Review of a minibinder against a GntR family regulator

The target was a GntR family regulatory protein from Streptosporangiales, or possibly one domain of it.

Target sequence: MGARTRTSSVRDVQLNPRGPRPLYDQLADALRKRIDDGELGPGALVPSESELMAQYGVARITARRAIKELREAGLIYTVRGEGSFVGPQNAPREARAGWQFQSIADDLAAKVRAGRFSEETPLPSETQLSQEYGVAKGTVRRALGLLREQDVVYTVPGRGTYPKPPNASQ

Starting binder sequence: DEEAFQELQEREFRKYQEKYGGKEMYRSEERKNSPFTKAFKAFQEVLKKTGNPKEAKKAYQKAFLEFFKELAQ

Backbone model:
Amino acid sequence: MGARTRTSSVRDVQLNPRGPRPLYDQLADALRKRIDDGELGPGALVPSESELMAQYGVARITARRAIKELREAGLIYTVRGEGSFVGPQNAPREARAGWQFQSIADDLAAKVRAGRFSEETPLPSETQLSQEYGVAKGTVRRALGLLREQDVVYTVPGRGTYPKPPNASQ
Amino acid sequence: DEEAFQELQEREFRKYQEKYGGKEMYRSEERKNSPFTKAFKAFQEVLKKTGNPKEAKKAYQKAFLEFFKELAQ
């Protein structure tokens, strides 16, 4: 009756609001253990404040304080607009789960800037990108659409998608 | 130097994701043995023992580079 909604978000961790330790300290220790056990590996996205509130039943300020403690300890770092990630500052980070279309677009843009593609070596097809990123073609299509809006690539129907030179239209 | 190390890390991480991409690959025993996991464990150990983030970061970089030198042989 309720077991299915709990199995994916809570494991062995139980916080004790009546104990002598503050909840934020208990939550920080729970997260530290998940990092130490490899459940949250290097570059993994740390649960957001809202997700921690839902998973552990704590107030937002408690979740925020626990994150702050992990960051001050050097175990995680925060990237504005993207969240907090396991590892020392500037360590590589995993893409968000499921490779959201924006993350895919950012990855492809980085490859374009690195010179991975040319007029002789176009970007992979939507089908190939869908397979490479493990997402539906619609997600890839949205990612490519964003790149076109940003003037990073252009698409020739029937031929493929090609990089635009940086700032060439200026 | 620091900028060169960052570029190496990003390049190797992207190779790793391209080769093993997909949600399941990052929960596995393979991830526990990755060079990134081993480097981070060295980082955590030194940080815990010394409280010094600079020493811990050096341990991270050393462990990462040693792993890739051993693997490349």

All structures and binding effects described here were predicted by computation, and none was measured.

The first step combined Glu10Ala, Phe36Asp and Phe40Asn in the binder, and predicted affinity declined from that of the starting design. On helix 4, Phe40 had rested against the target's Ile35, Pro42, Val86, Gly87 and Pro88, and Phe36 against its Pro42 and Pro92. Glu10, on helix 1, had only grazed target Pro92. The variant could not be placed reliably, so its new contacts were unknown. Putting small polar groups against a largely nonpolar surface was the likely cost, although no edit was tested alone. The starting sequence remained the working design.

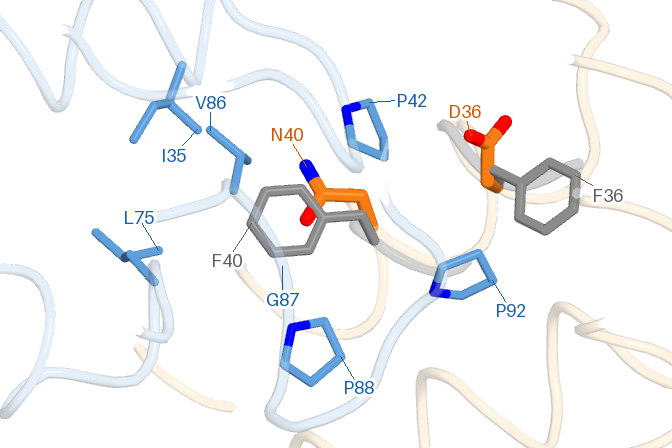
Phe40Asn and Phe36Asp overlaid on the earlier pose, with old side chains in gray, new ones in orange and target residues, including Ile35, Pro42, Val86, Pro88 and Pro92, in blue. Throughout, dashed lines are the polar contacts of just the one model drawn; only those that persist from model to model count as bonds in the text.

The next step made the single edit Phe43Tyr, and predicted affinity for the target improved. This helix 4 residue had lain against the target's Gly74 and Pro88. Tyrosine kept the proline contact and formed a hydrogen bond to the Gly74 backbone, while the binder shifted on the target. Glycine leaves its backbone accessible, and the added hydroxyl probably took advantage of that without sacrificing the ring's packing. Tyr43 was carried forward.

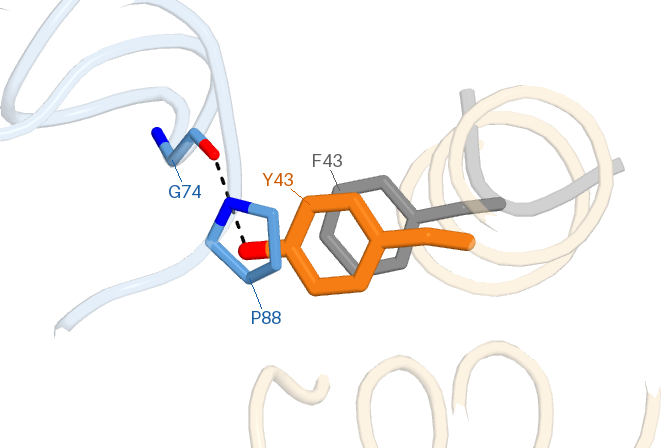
Phe43Tyr beside target Gly74 and Pro88.

Gln9Asn, Phe13Trp and Phe40Ile were assessed together, and the verdict was a large predicted loss. On helix 1, Gln9 had touched target Pro92, and Phe13 had covered the target loop from Pro92 to Glu94. No dependable pose emerged for the variant. A shorter side chain at position 9, a bulkier ring at 13 or the missing ring at 40 could each have spoiled the fit, and none of the edits was kept.

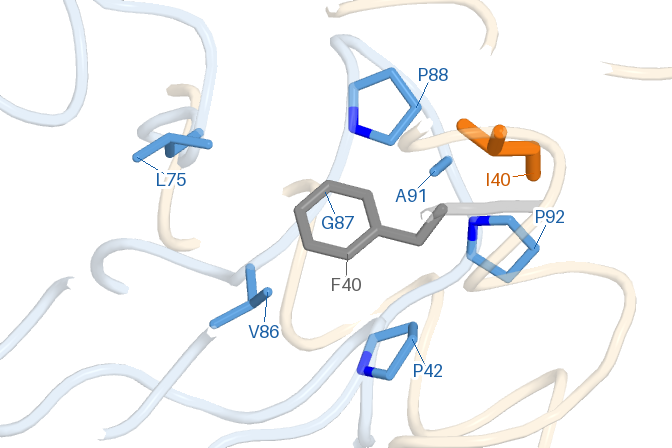
Phe40Ile overlaid on the earlier pose, near target Pro42, Leu75, Val86, Pro88 and Pro92.

In models of the complex, the variant with Gln9Gly, Gln17Tyr and Tyr60Val bound far less favorably than the working design. Gln9 had met target Pro92, Gln17 on the same helix had brushed target Arg93, Glu94 and Ala95, and Tyr60 on helix 5 had leaned on target Pro88. The variant's placement was uncertain. It plausibly suffered from reduced packing on both prolines, and glycine may also have loosened helix 1. The edits were dropped.

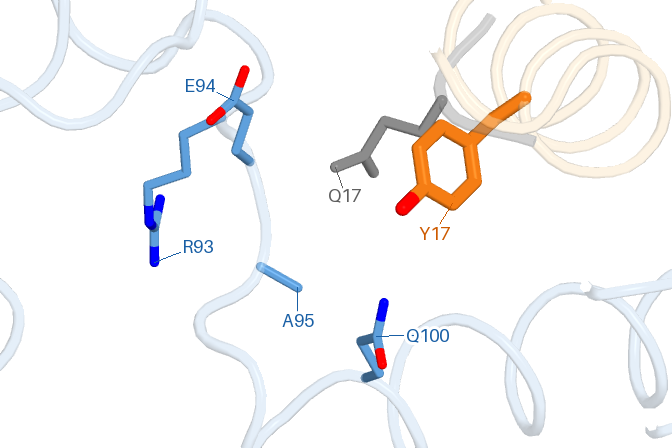
Gln17Tyr superimposed on the earlier pose, with target Arg93, Glu94, Ala95 and Gln100.

The next model carried Phe13His and Tyr26Asn, which appeared to impair binding. Phe13 had lain along target Pro92, Arg93 and Glu94, while Tyr26 on helix 2 had contacted target Gly41, Ala44 and Glu94 and hydrogen bonded to the last of these. Both replacements were smaller and more polar, so lost aromatic packing was a reasonable explanation, though there was no trustworthy pose to confirm it. The working design stayed as it was.

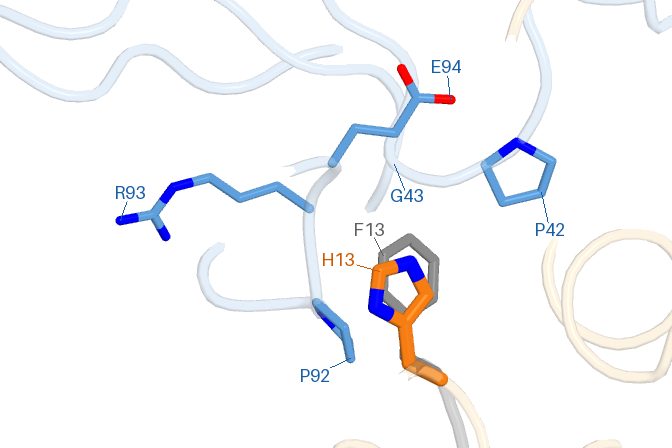
Phe13His overlaid on the earlier pose, among target Pro42, Gly43, Pro92, Arg93 and Glu94.

With Leu47Phe, predicted affinity showed little departure from the working design. Leu47, on helix 4, had touched target Gly74, and the larger ring reached target Ala73 as well. However, the binder shifted, Phe40 lost contact with target Ile35, and the hydrogen bonds from Tyr43 to target Gly74 and from Gln44 to target Asp36 disappeared. The local gain seemed to be offset elsewhere along the helix, and leucine was retained.

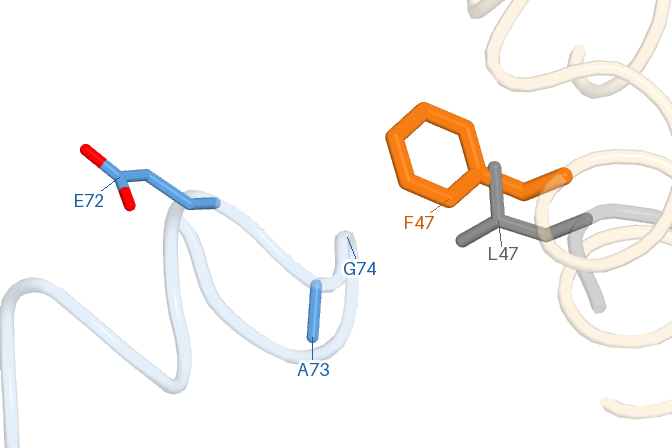
Leu47Phe next to target Glu72, Ala73 and Gly74.

The following step paired Glu18Phe with Phe40Glu, and predicted affinity worsened sharply. Glu18, on helix 1, had made only marginal contact with target Asp107, whereas Phe40 had occupied the nonpolar patch around target Ile35, Pro42 and Val86. The variant had no reliable pose. Burying a carboxylate without a compensating partner is costly, which made Phe40Glu the likelier cause and left the effect of Glu18Phe unresolved. Neither was kept.

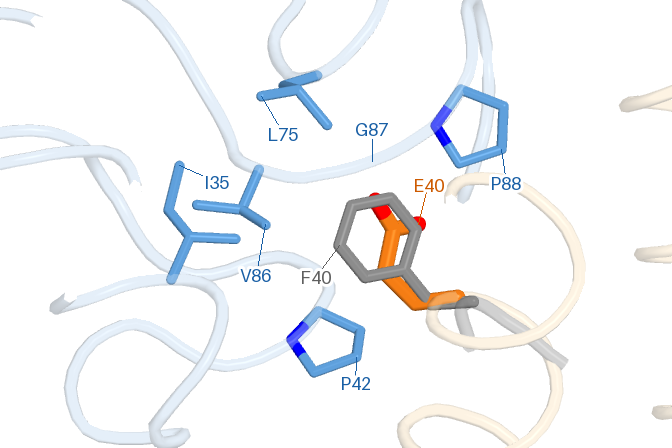
Phe40Glu overlaid on the earlier pose, with target Ile35, Pro42, Leu75, Val86, Gly87 and Pro88.

Phe67Val and Ala72Asn were evaluated as a pair, and the verdict was a predicted gain. Both sat on helix 5, and neither position made sustained contact with the target before or after. Elsewhere, binder Phe36 lost its contact with target Pro92. The contacts did not explain the improvement. Both edits entered the working design.

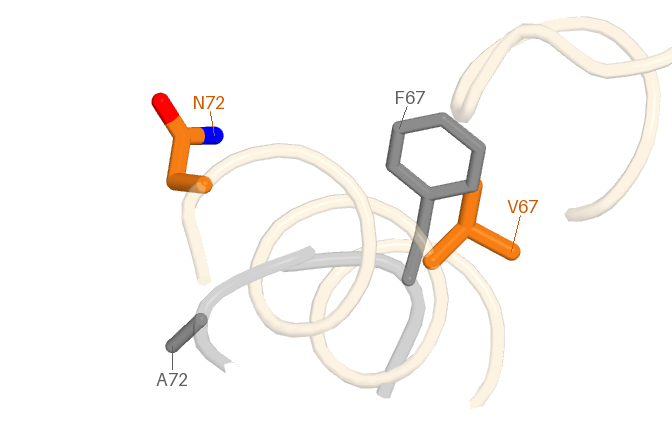
Phe67Val and Ala72Asn, with the old binder overlaid on the new pose and no target residue close enough to draw.

In the computed complex, the variant with Gln6Leu and Tyr43Thr bound much less favorably than the working design. Gln6, on helix 1, had hydrogen bonded to the backbone of target Asn90, and Tyr43 to that of target Gly74. Leucine has no side-chain group for such a bond, and threonine was probably too short to reach Gly74 while also covering target Pro88. Without a dependable pose or separate tests, the loss could not be apportioned. Both edits were discarded.

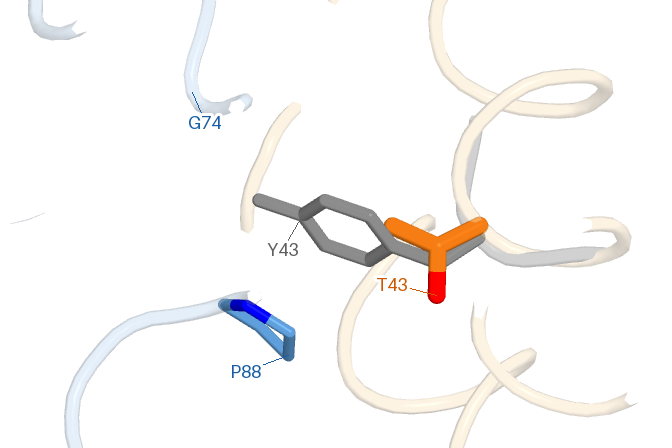
Tyr43Thr superimposed on the earlier pose, beside target Gly74 and Pro88.

Tyr26Arg was modeled next and appeared to leave binding essentially unaffected. In the working design at that point, Tyr26 rested on target Glu39. Arginine found no lasting partner, despite the opposite charge of that glutamate, while binder Phe36 regained contact with target Pro92. The tyrosine therefore seemed dispensable in this pose, but the edit brought no advantage and was not adopted.

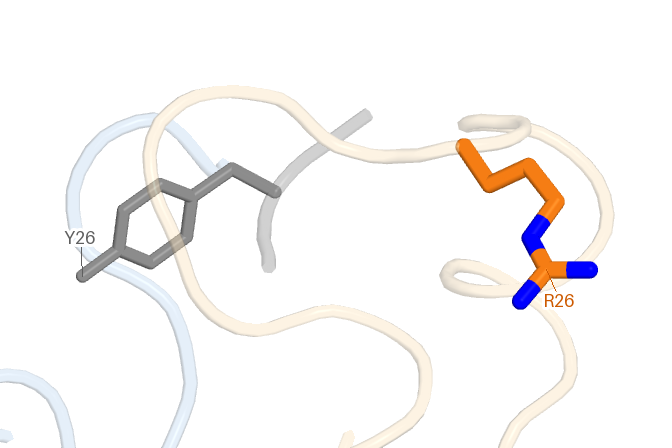
Tyr26Arg, with the old binder overlaid on the new pose and no target residue near enough to show.

For Gln17Leu, predicted affinity stayed about level with the working design. Glutamine and leucine both lay against target Glu94, and binder Phe36 again picked up target Pro92. The contact at position 17 apparently did not need the amide, nor did it benefit from a more hydrophobic side chain. Gln17 stayed.

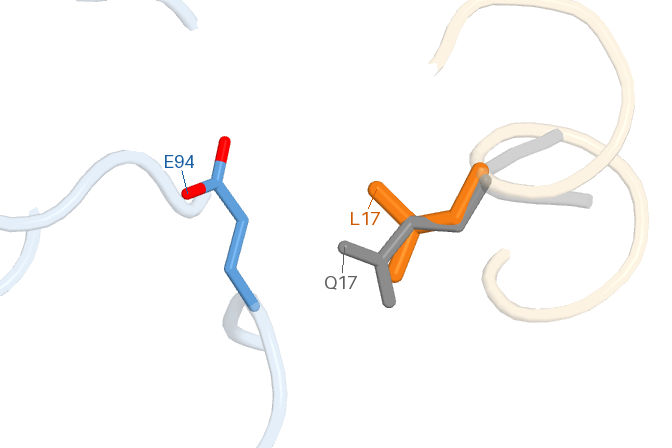
Gln17Leu beside target Glu94, with the old binder overlaid on the new pose.

Another step introduced Glu18Ile, Arg31Leu and Leu47Met, and predicted affinity improved. Glu18 had lacked a stable contact, whereas isoleucine settled against the target's Ser103, Asp107 and Tyr133. Replacing a negative charge near an aspartate with a nonpolar group plausibly helped. The other edits gave up contacts: position 31 on helix 3 lost its hydrogen bond to the backbone of target Gly38, and Met47 only skimmed target Ala73 and Gly74.

The binder also shifted. Its Tyr26 left target Glu39 and bonded to the backbone of target Ala44, and Phe36 returned to target Pro92. With so much changing, no single edit could be credited, and all three were carried forward.

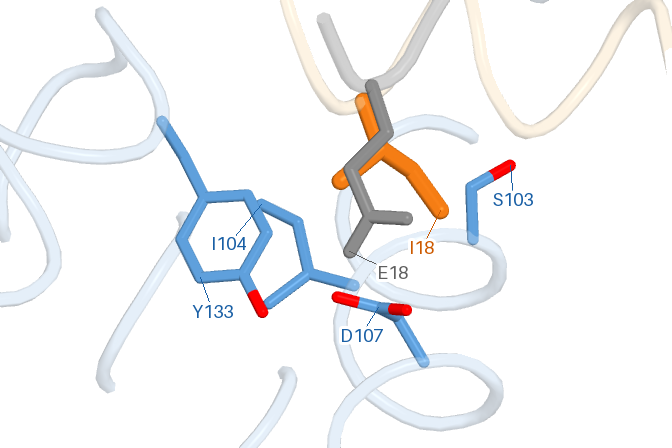
Glu18Ile with target Ser103, Ile104, Asp107 and Tyr133, and the old binder overlaid on the new pose.

Glu24Lys and Phe40Trp were assessed together, and the result was a predicted loss. Position 24, on helix 2, had no persistent target contact in either form. Tryptophan touched the same target residues as Phe40, which by then included Leu75, but binder Phe36 lost target Pro42 and binder Gln44 lost target Leu75. The larger ring may have displaced its neighbors, although an effect of the charge reversal could not be excluded. The pair was rejected.

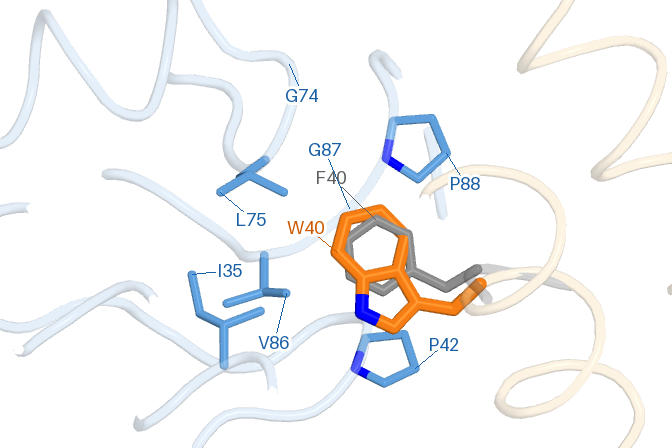
Phe40Trp among target Ile35, Pro42, Leu75, Val86 and Pro88.

In the modeled complex, the Arg27Gln variant bound about as favorably as the working design. Neither side chain at this helix 2 position engaged the target consistently, so the positive charge seemed to matter little. Binder Gln17 lost its contact with target Glu94 at no evident cost. Arg27 was retained.

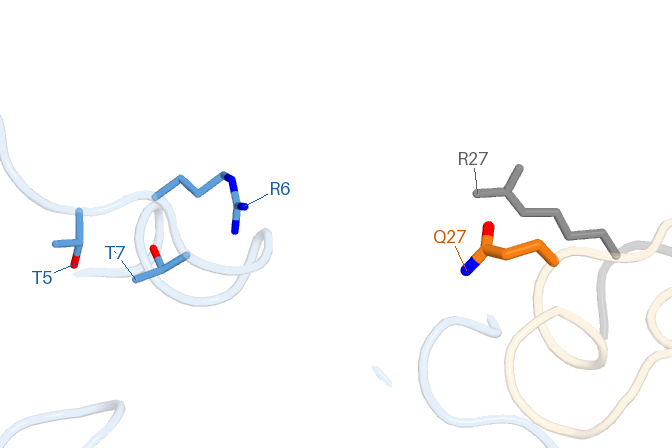
Arg27Gln with target Thr5, Arg6 and Thr7.

The next model combined Leu31Tyr with Met47Leu, and the pair appeared to enhance binding. Where Leu31 had held no lasting contact, tyrosine hydrogen bonded to the backbone of target Pro42. Restoring leucine at position 47 turned a glancing contact back into packing against target Gly74. Either or both may have outweighed the accompanying loss of Gln17's packing and Tyr26's hydrogen bond with target Glu94. Both edits joined the working design.

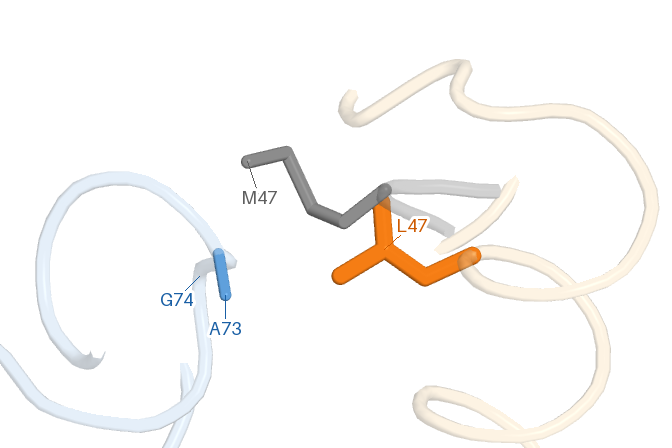
Met47Leu beside target Ala73 and Gly74.

With Gln9Tyr and Ile18Trp, predicted affinity fell far below that of the working design. Position 9 left target Pro92 to lie against target Gln89 and bond to the backbone of target Asn90. Trp18 kept the isoleucine's partners and added target Ile104. Binder Phe13 gained target Asn90 and Ala91, and Gln17 bonded to the backbone of target Arg93. In exchange, Gln6 lost its bond to target Asn90, Glu10 lost target Pro92 and Phe13 lost target Gly43. The bulky rings may have forced helix 1 into a poorer fit despite the new contacts, but the contacts alone did not explain so large a loss. Neither edit was kept.

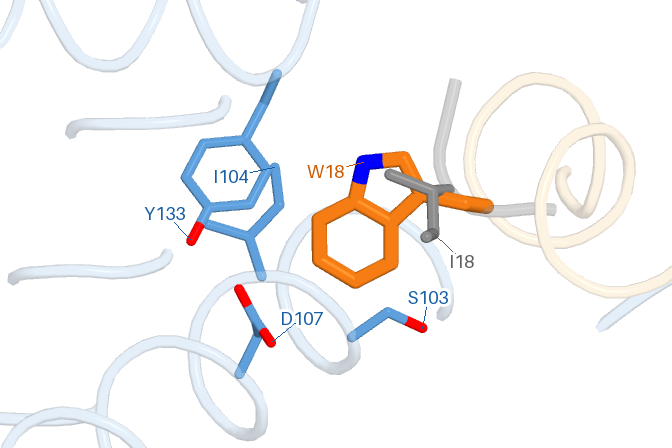
Ile18Trp near target Ser103, Ile104, Asp107 and Tyr133, with the old binder overlaid on the new pose.

A further step made Gln9Met, Gly21Tyr and Lys23His, and predicted affinity was roughly maintained. Methionine preserved the contact with target Pro92, and position 23 on helix 2 remained without a regular partner. The loop residue Gly21 had scarcely reached target Gln100, while tyrosine lay against target Gln100 and Val135 and bonded to the backbones of target Gly134 and Ala136. Binder Tyr26 also recovered its bond to target Glu94. Why these additions brought no gain was unclear, though replacing a loop glycine can introduce strain. The edits were not adopted.

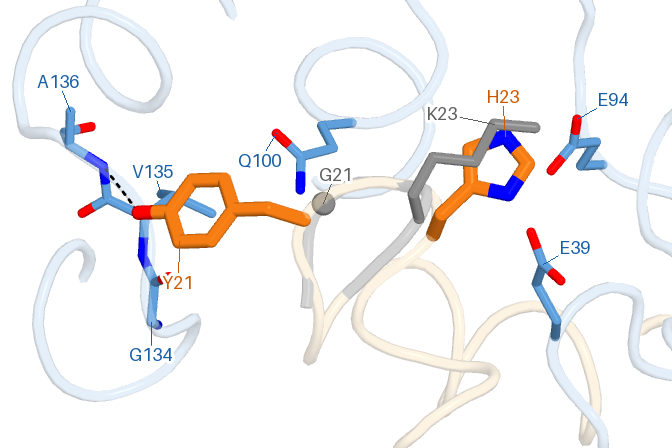
Gly21Tyr and Lys23His with target Glu39, Glu94, Gln100, Gly134, Val135 and Ala136.

The best design overall was the one reached with Leu31Tyr and Met47Leu. It differed from the start by Glu18Ile, Arg31Tyr, Phe43Tyr, Phe67Val and Ala72Asn, and it was predicted to bind far better, with a confidently modeled interface.

Final binder sequence: DEEAFQELQEREFRKYQIKYGGKEMYRSEEYKNSPFTKAFKAYQEVLKKTGNPKEAKKAYQKAFLEVFKELNQ

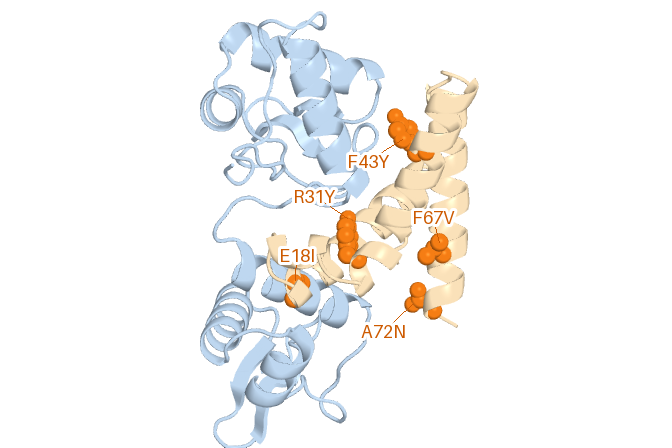
The final complex, with the target in pale blue, the binder in pale orange and side chains that differ from the start as orange spheres.

The predictions favored an interface built around binder helix 4, with phenylalanine at position 40 on the target's nonpolar patch of Ile35, Pro42, Leu75 and Val86 to Pro88. Tyrosine at 43, pairing a ring against target Pro88 with a bond to the Gly74 backbone, was the only gain traced to a single edit. Binder Gln44 bonded to target Asp36, Leu47 sufficed against target Gly74, and Phe36 and Tyr60 covered target Pro92 and Pro88, respectively. On helix 1, the favored arrangement had Gln6 bonded to target Asn90, Gln9 and Phe13 on target Pro92, and a medium-sized nonpolar residue at 18 facing target Ser103, Asp107 and Tyr133. Tyrosines at 26 and 31 bonded to the target backbone from Pro42 to Ala44, though most of these preferences rested on grouped edits.

The predictions disfavored every variant that replaced Phe40 or Phe13, as well as those that removed the ring at 43 or 60 or put bulky aromatics at both 9 and 18. Single edits at 17, 26 and 27 made little difference, and the benefit of Val67 with Asn72 remained unexplained. Larger side chains that added contacts while disturbing established ones brought no predicted advantage.